# Fitting an antibody Fv to a streptococcal sensor histidine kinase

The target, a sensor histidine kinase from Streptococcus, possibly a single domain of it: MSVSLTYLSDILLTVDSSLDLDSLSPVTQSTLSMVLRELANNVIKHSKADSCQIRLSRNRGIILEFEDDGCGFKEVTGQELQSIRERLSLVDGDLEILSQSHPTIIRVHLKEGGKA

The starting Fv: VH: EVQLQESGPSLVKPSQTLSLTCSVTGDPSTSGLLSWIRKFPGNKLEYMGYIMNSGKTFYHPSLKSRISITRDTSKNQYYLQLNSVTTEDTATYYCARHIYDYWGQGTSVTVSS VL: DIVLTQSPATLSVTPGDSVSLSCRASQSVGNHLHWYQQKSHESPRLLIKYASTLASGIPSRFSGSGSGTDFTLSINSVETEDFGMYFCQQTDDRLSTFGGGTKLEIK

Numbering runs sequentially along each chain, and binder residues are marked VH or VL. The site combines strands and loops. At the start, CDR-H2 lies across target Q53, R55 and the acidic stretch E67–D69, while CDR-H1, CDR-H3 and the VL loops gather around target S99–P103. CDR-L3 also forms salt bridges with target D50, D69 and K74.

All structures and binding effects here are computed rather than measured. Each variant is built on and compared with the best design so far, the incumbent.

## The heavy-chain loops

VH H98G+Y100F changes two CDR-H3 residues that make no lasting contact with the target. This variant is predicted to engage the target less tightly than the starting design, which remains the incumbent. No reliable complex emerges. One or both original residues may support the loop's shape.

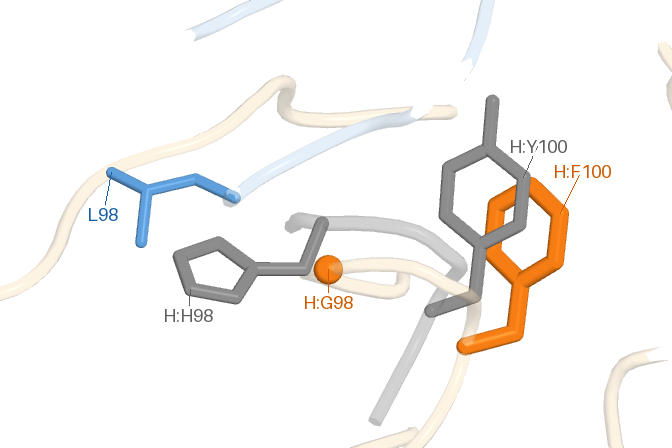
VH H98G+Y100F near target L98, with old side chains gray, new ones orange and the target blue. These views use one predicted model apiece and draw its polar contacts as dashes; the text counts only contacts that most of the models share.

VH M52F replaces a CDR-H2 methionine lying against target E67, D68 and D69. The model expects binding to rise, and this variant becomes the incumbent. Phenylalanine keeps those contacts and adds target S51 and C52, while VH N53 and S54 gain hydrogen bonds to target E67 and S51, respectively. A VL T91 hydrogen bond to target S101 is lost. The broad, rigid ring probably seats the loop better against the strands.

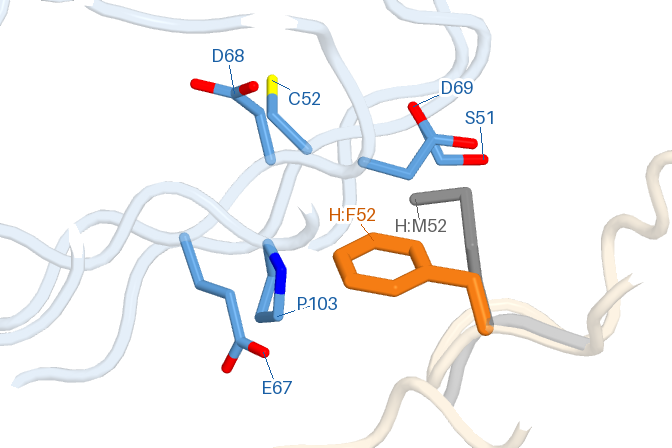
VH M52F by target S51, C52 and E67–D69, with the old binder laid onto the new pose.

VH S35G removes a CDR-H1 side chain that only grazes target H102. Affinity is predicted to decrease sharply, and the binder cannot be placed with confidence. So slight a contact does not explain the loss; glycine may loosen the base of the loop.

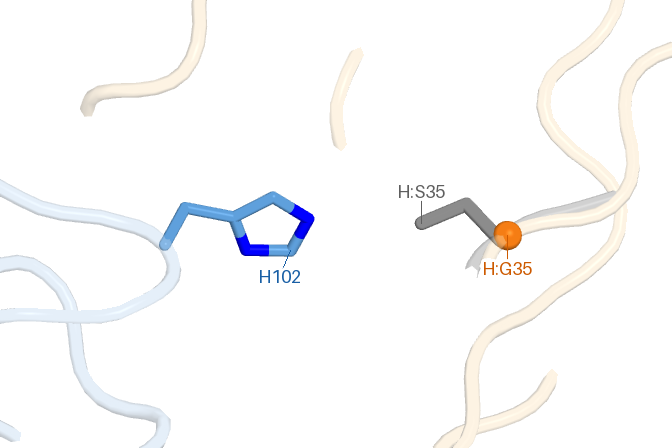
VH S35G near target H102, with the variant laid onto the earlier pose.

## Around target D50 and D69

VL R94K exchanges a CDR-L3 arginine that forms a salt bridge with target D50 and a hydrogen bond to the target K48 backbone. Modelled affinity holds steady, and arginine stays. Lysine preserves both interactions and also pairs with target D69, suggesting that either cation suits this acidic patch.

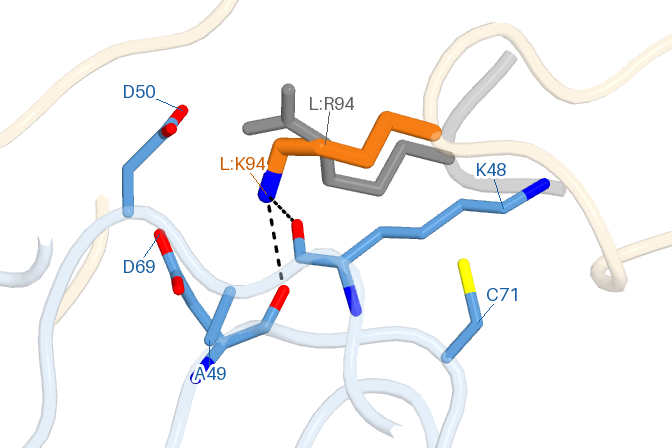
VL R94K among target K48, D50 and D69.

VH Y50R + VL R94K repeats that exchange and also replaces a CDR-H2 tyrosine that hydrogen-bonds to target D69 and rests against target H102. Predicted affinity falls far below the incumbent's, with no dependable pose. Because the lysine alone is neutral, VH Y50R is the likely cause. A positive charge near an aspartate apparently cannot make up for the fitted aromatic ring.

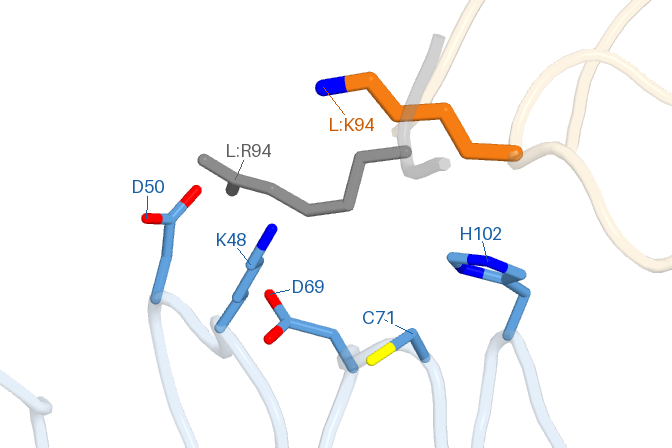
VL R94K in the double variant, with target K48, D50, D69 and H102.

## CDR-H1 and its neighbors

VH G32P alters a glycine whose backbone hydrogen-bonds to target E67. The proline-bearing binder is predicted to engage far less tightly than the incumbent, and its placement is uncertain. Proline restricts the backbone and lacks an amide hydrogen, either of which could disrupt that bond.

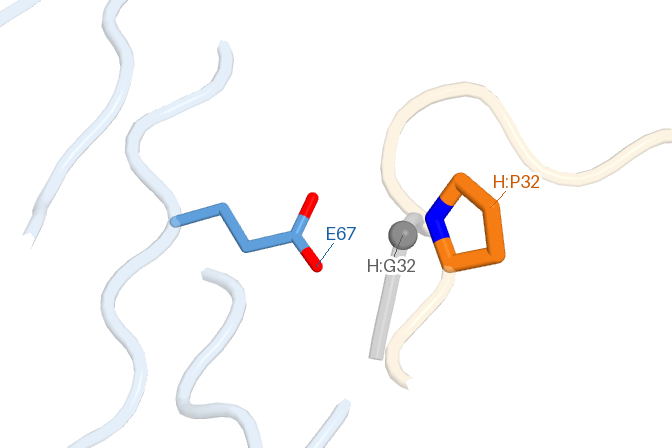
VH G32P beside target E67, with the variant laid onto the earlier pose.

VH L33W+I99L changes a leucine nestled against target D69, H102 and P103, and a CDR-H3 isoleucine that skims target S101 and H102. The model expects binding to fall steeply and finds no convincing complex. Tryptophan may be too bulky here, though the two effects cannot be separated.

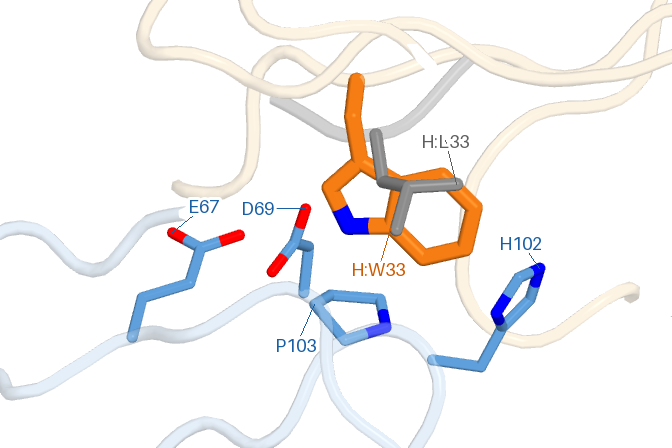
VH L33W near target D69, H102 and P103, with the variant laid onto the earlier pose.

## The rim of the site

VH S54A removes a CDR-H2 hydroxyl that hydrogen-bonds to target S51. Affinity is expected to stay put, so the incumbent stands. Alanine just brushes target T14, and VH F52 loses contact with target C52. The serine's hydrogen bond seems to add little by itself.

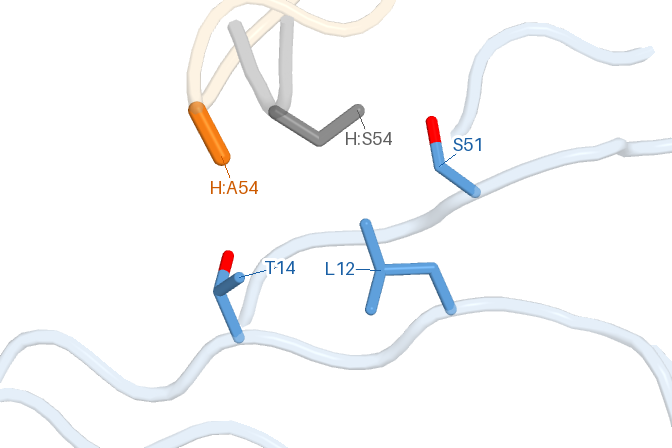
VH S54A with target L12, T14 and S51.

VL Y50V replaces a CDR-L2 tyrosine that leans on target Q100 and hydrogen-bonds to the target S101 backbone. Computed affinity holds steady, and the substitution is not kept. Valine still meets target Q100. New interactions, including a VL N31 hydrogen bond to that glutamine, may offset the lost bond.

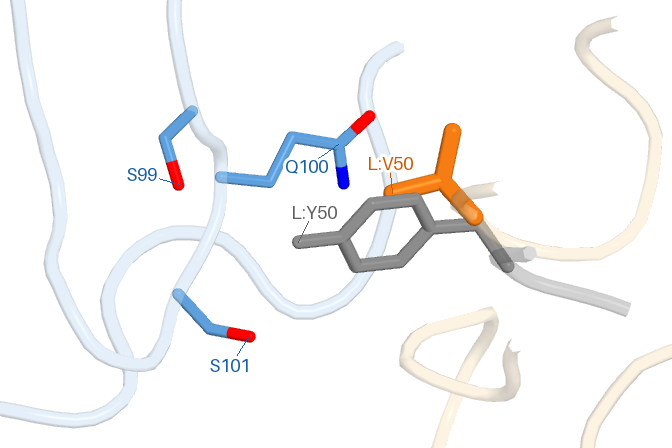
VL Y50V beside target S99, Q100 and S101.

VH S31G trims a CDR-H1 serine in faint contact with target E67 and I105. Predicted affinity stays level with the incumbent's, and serine remains. Glycine lightly touches the same residues and target R55, so the side chain probably contributes little here.

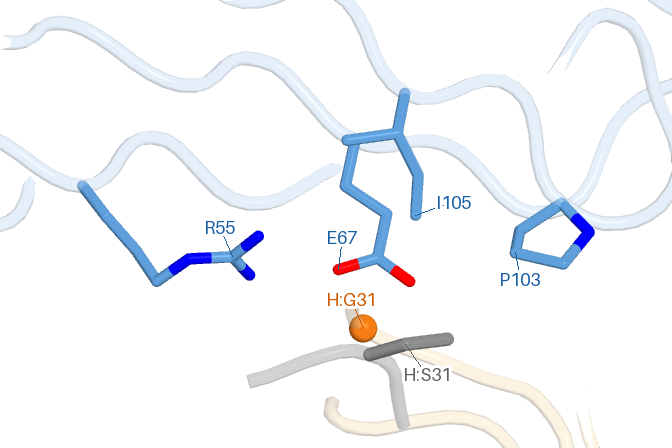
VH S31G near target R55, E67 and I105.

## Along the target strands

VH S54T adds a methyl group to the serine that hydrogen-bonds to target S51. This binder is predicted to engage more tightly than the incumbent and replaces it. Threonine retains the bond while fitting against target T14, S51, C52 and Q53, and VL Y50 gains a hydrogen bond to target S99. Since alanine is neutral here, the added packing is the likelier source of the gain.

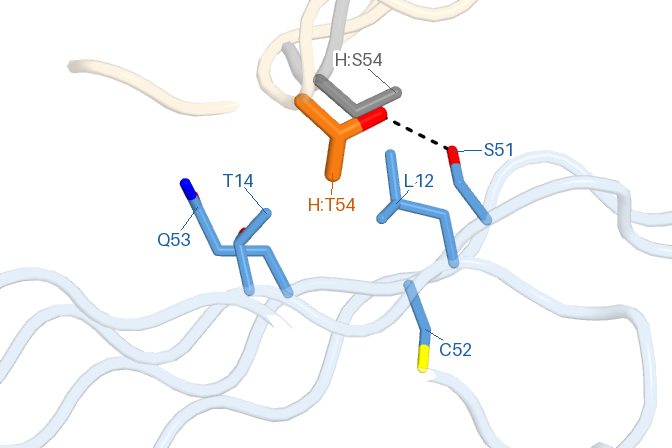
VH S54T with target T14, S51, C52 and Q53.

VH N53D puts a charge on a CDR-H2 residue that hydrogen-bonds to target Q53 and E67. The model expects binding to fall. Aspartate loses both bonds and scarcely reaches target Q53. Its carboxylate is probably repelled by target E67.

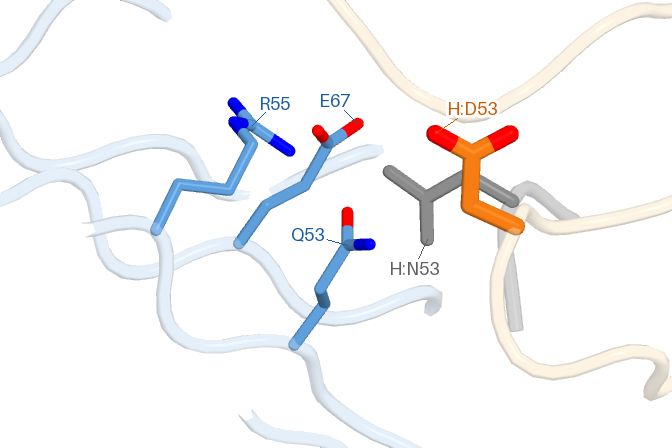
VH N53D facing target Q53, R55 and E67.

VH N53V+I99P replaces that same asparagine and the CDR-H3 isoleucine, which now grazes target S99. Affinity is predicted to increase, and both substitutions enter the incumbent. Valine rests on target Q53 without hydrogen bonds, while proline fits against target S99, P103 and I105. VH F52 also reaches target P103, and VH K56 gains a salt bridge with target D50. Better packing plausibly outweighs the lost bonds, but neither substitution can be credited alone.

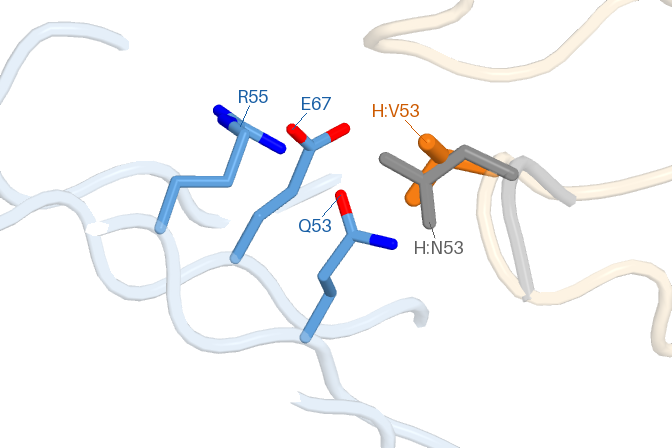
VH N53V in the double variant, with target Q53, R55 and E67.

## Between target E67 and H102–I105

VH L33H replaces the leucine lying against target H102 and P103. Modelled affinity goes down sharply. Histidine touches both residues too, but VH Y47 loses contact with target H102, and the VH K56 salt bridge disappears. A polar ring may be costly to bury where leucine fits: touching the same partners does not make two side chains equivalent.

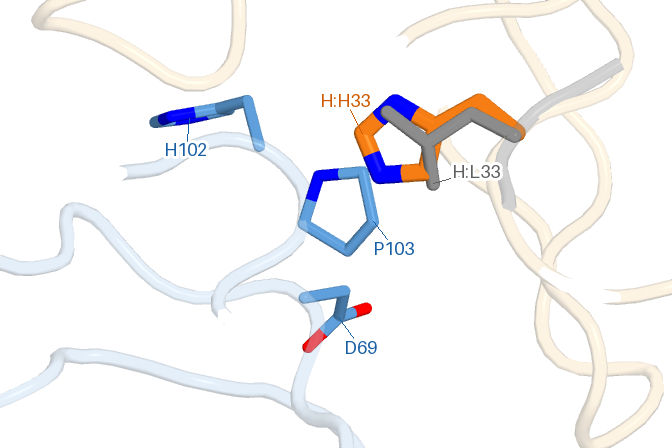
VH L33H beside target D69, H102 and P103.

VH Y100W enlarges a CDR-H3 tyrosine with no persistent target contact. Predicted affinity stays level with the incumbent's, so tyrosine is retained. Tryptophan reaches target I105, but this contact is perhaps too peripheral to matter.

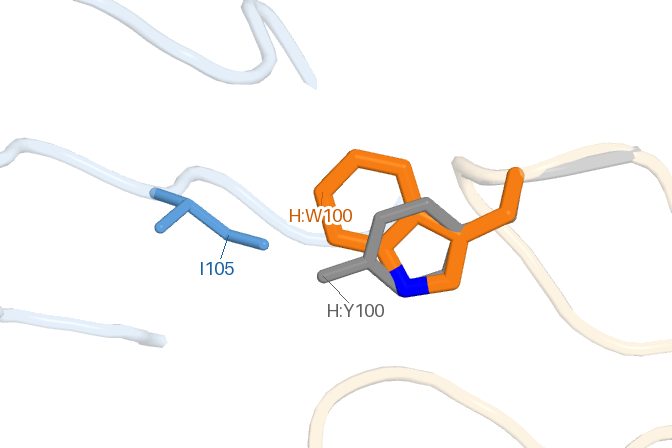
VH Y100W next to target I105.

VH L33G+V53A shrinks both the leucine on target H102 and P103 and the valine on target Q53. The resulting binder is predicted to engage far less tightly than the incumbent. Both new residues make only glancing contacts, and VH S31 and G32 lose their hydrogen bonds to target E67. Lost packing and a looser CDR-H1 are plausible causes, though each substitution's share is unknown.

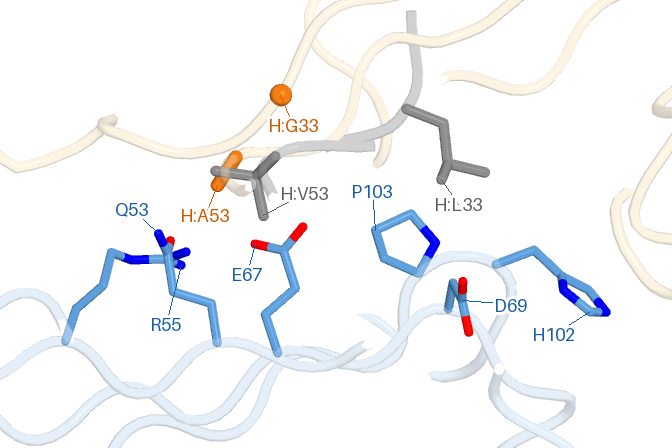
VH L33G+V53A with target Q53, E67, H102 and P103.

VH G32Y adds a large ring where the glycine backbone bonds to target E67. The model expects binding to fall. The bond disappears, and tyrosine merely brushes that glutamate. Together with the proline result, this suggests that the close approach depends on glycine's small size or backbone freedom.

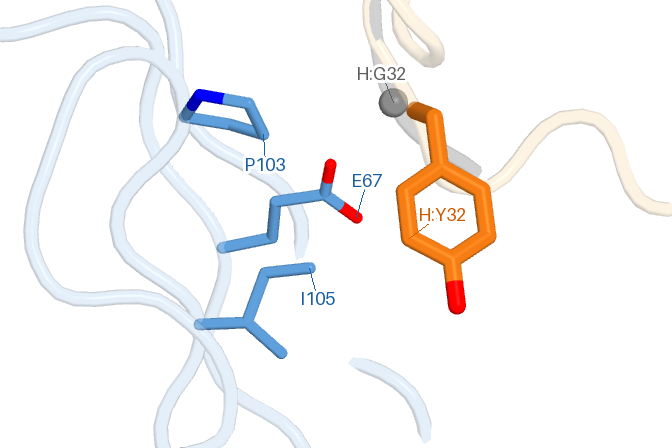
VH G32Y near target E67, P103 and I105.

## The CDR-L1 edge

VL H32D replaces a histidine that hydrogen-bonds to the target F73 backbone and lies against target K74 and S101. Affinity is expected to stay put, and the incumbent stands. Aspartate instead hydrogen-bonds to target Q100 and S101, apparently an even trade.

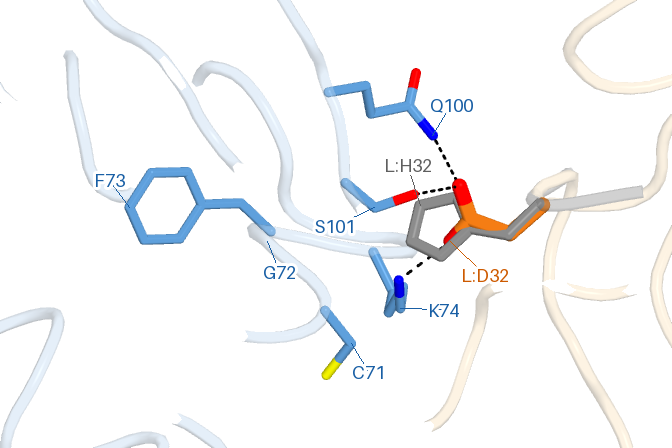
VL H32D among target F73, K74, Q100 and S101.

## The whole interface

The best design carries VH M52F+N53V+S54T+I99P. Its modelled interface is confident, and it is predicted to bind far better than the starting Fv.

Its sequence: VH: EVQLQESGPSLVKPSQTLSLTCSVTGDPSTSGLLSWIRKFPGNKLEYMGYIFVTGKTFYHPSLKSRISITRDTSKNQYYLQLNSVTTEDTATYYCARHPYDYWGQGTSVTVSS VL: DIVLTQSPATLSVTPGDSVSLSCRASQSVGNHLHWYQQKSHESPRLLIKYASTLASGIPSRFSGSGSGTDFTLSINSVETEDFGMYFCQQTDDRLSTFGGGTKLEIK

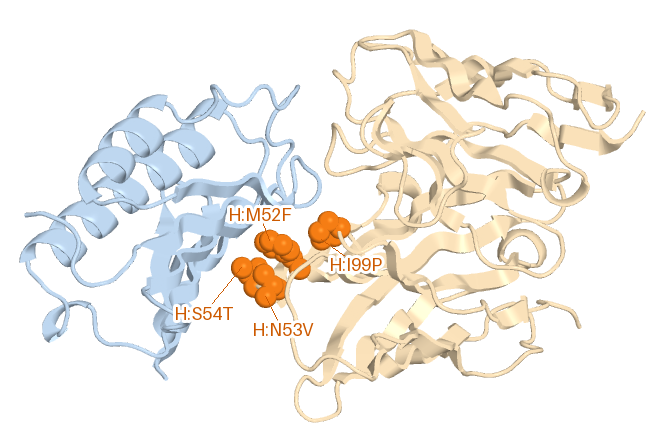
The final complex, with the target pale blue, the binder pale orange and the side chains changed from the start as orange spheres.

The predictions favor close packing by CDR-H2 across the target strands: an aromatic ring at VH 52 against target S51 and E67–D69, and threonine at VH 54, which combines a hydrogen bond with a methyl group. They also favor valine at VH 53 paired with proline at VH 99, the latter against target S99, P103 and I105.

Among the original residues, they favor glycine at VH 32 for its backbone bond to target E67, leucine at VH 33 against target H102 and P103, serine at VH 35, and tyrosine at VH 50 by target D69. Arginine and lysine serve equally at VL 94 beside target D50. VH 31, VH 100, VL 32 and VL 50 tolerate the single substitutions tried, without predicted gain.

The predictions disfavor proline or bulk at VH 32, a negative charge at VH 53, histidine at VH 33 and probably any drastic size change there, and probably arginine at VH 50. Although much of this site is acidic, the predicted gains come with uncharged side chains that fit its shape.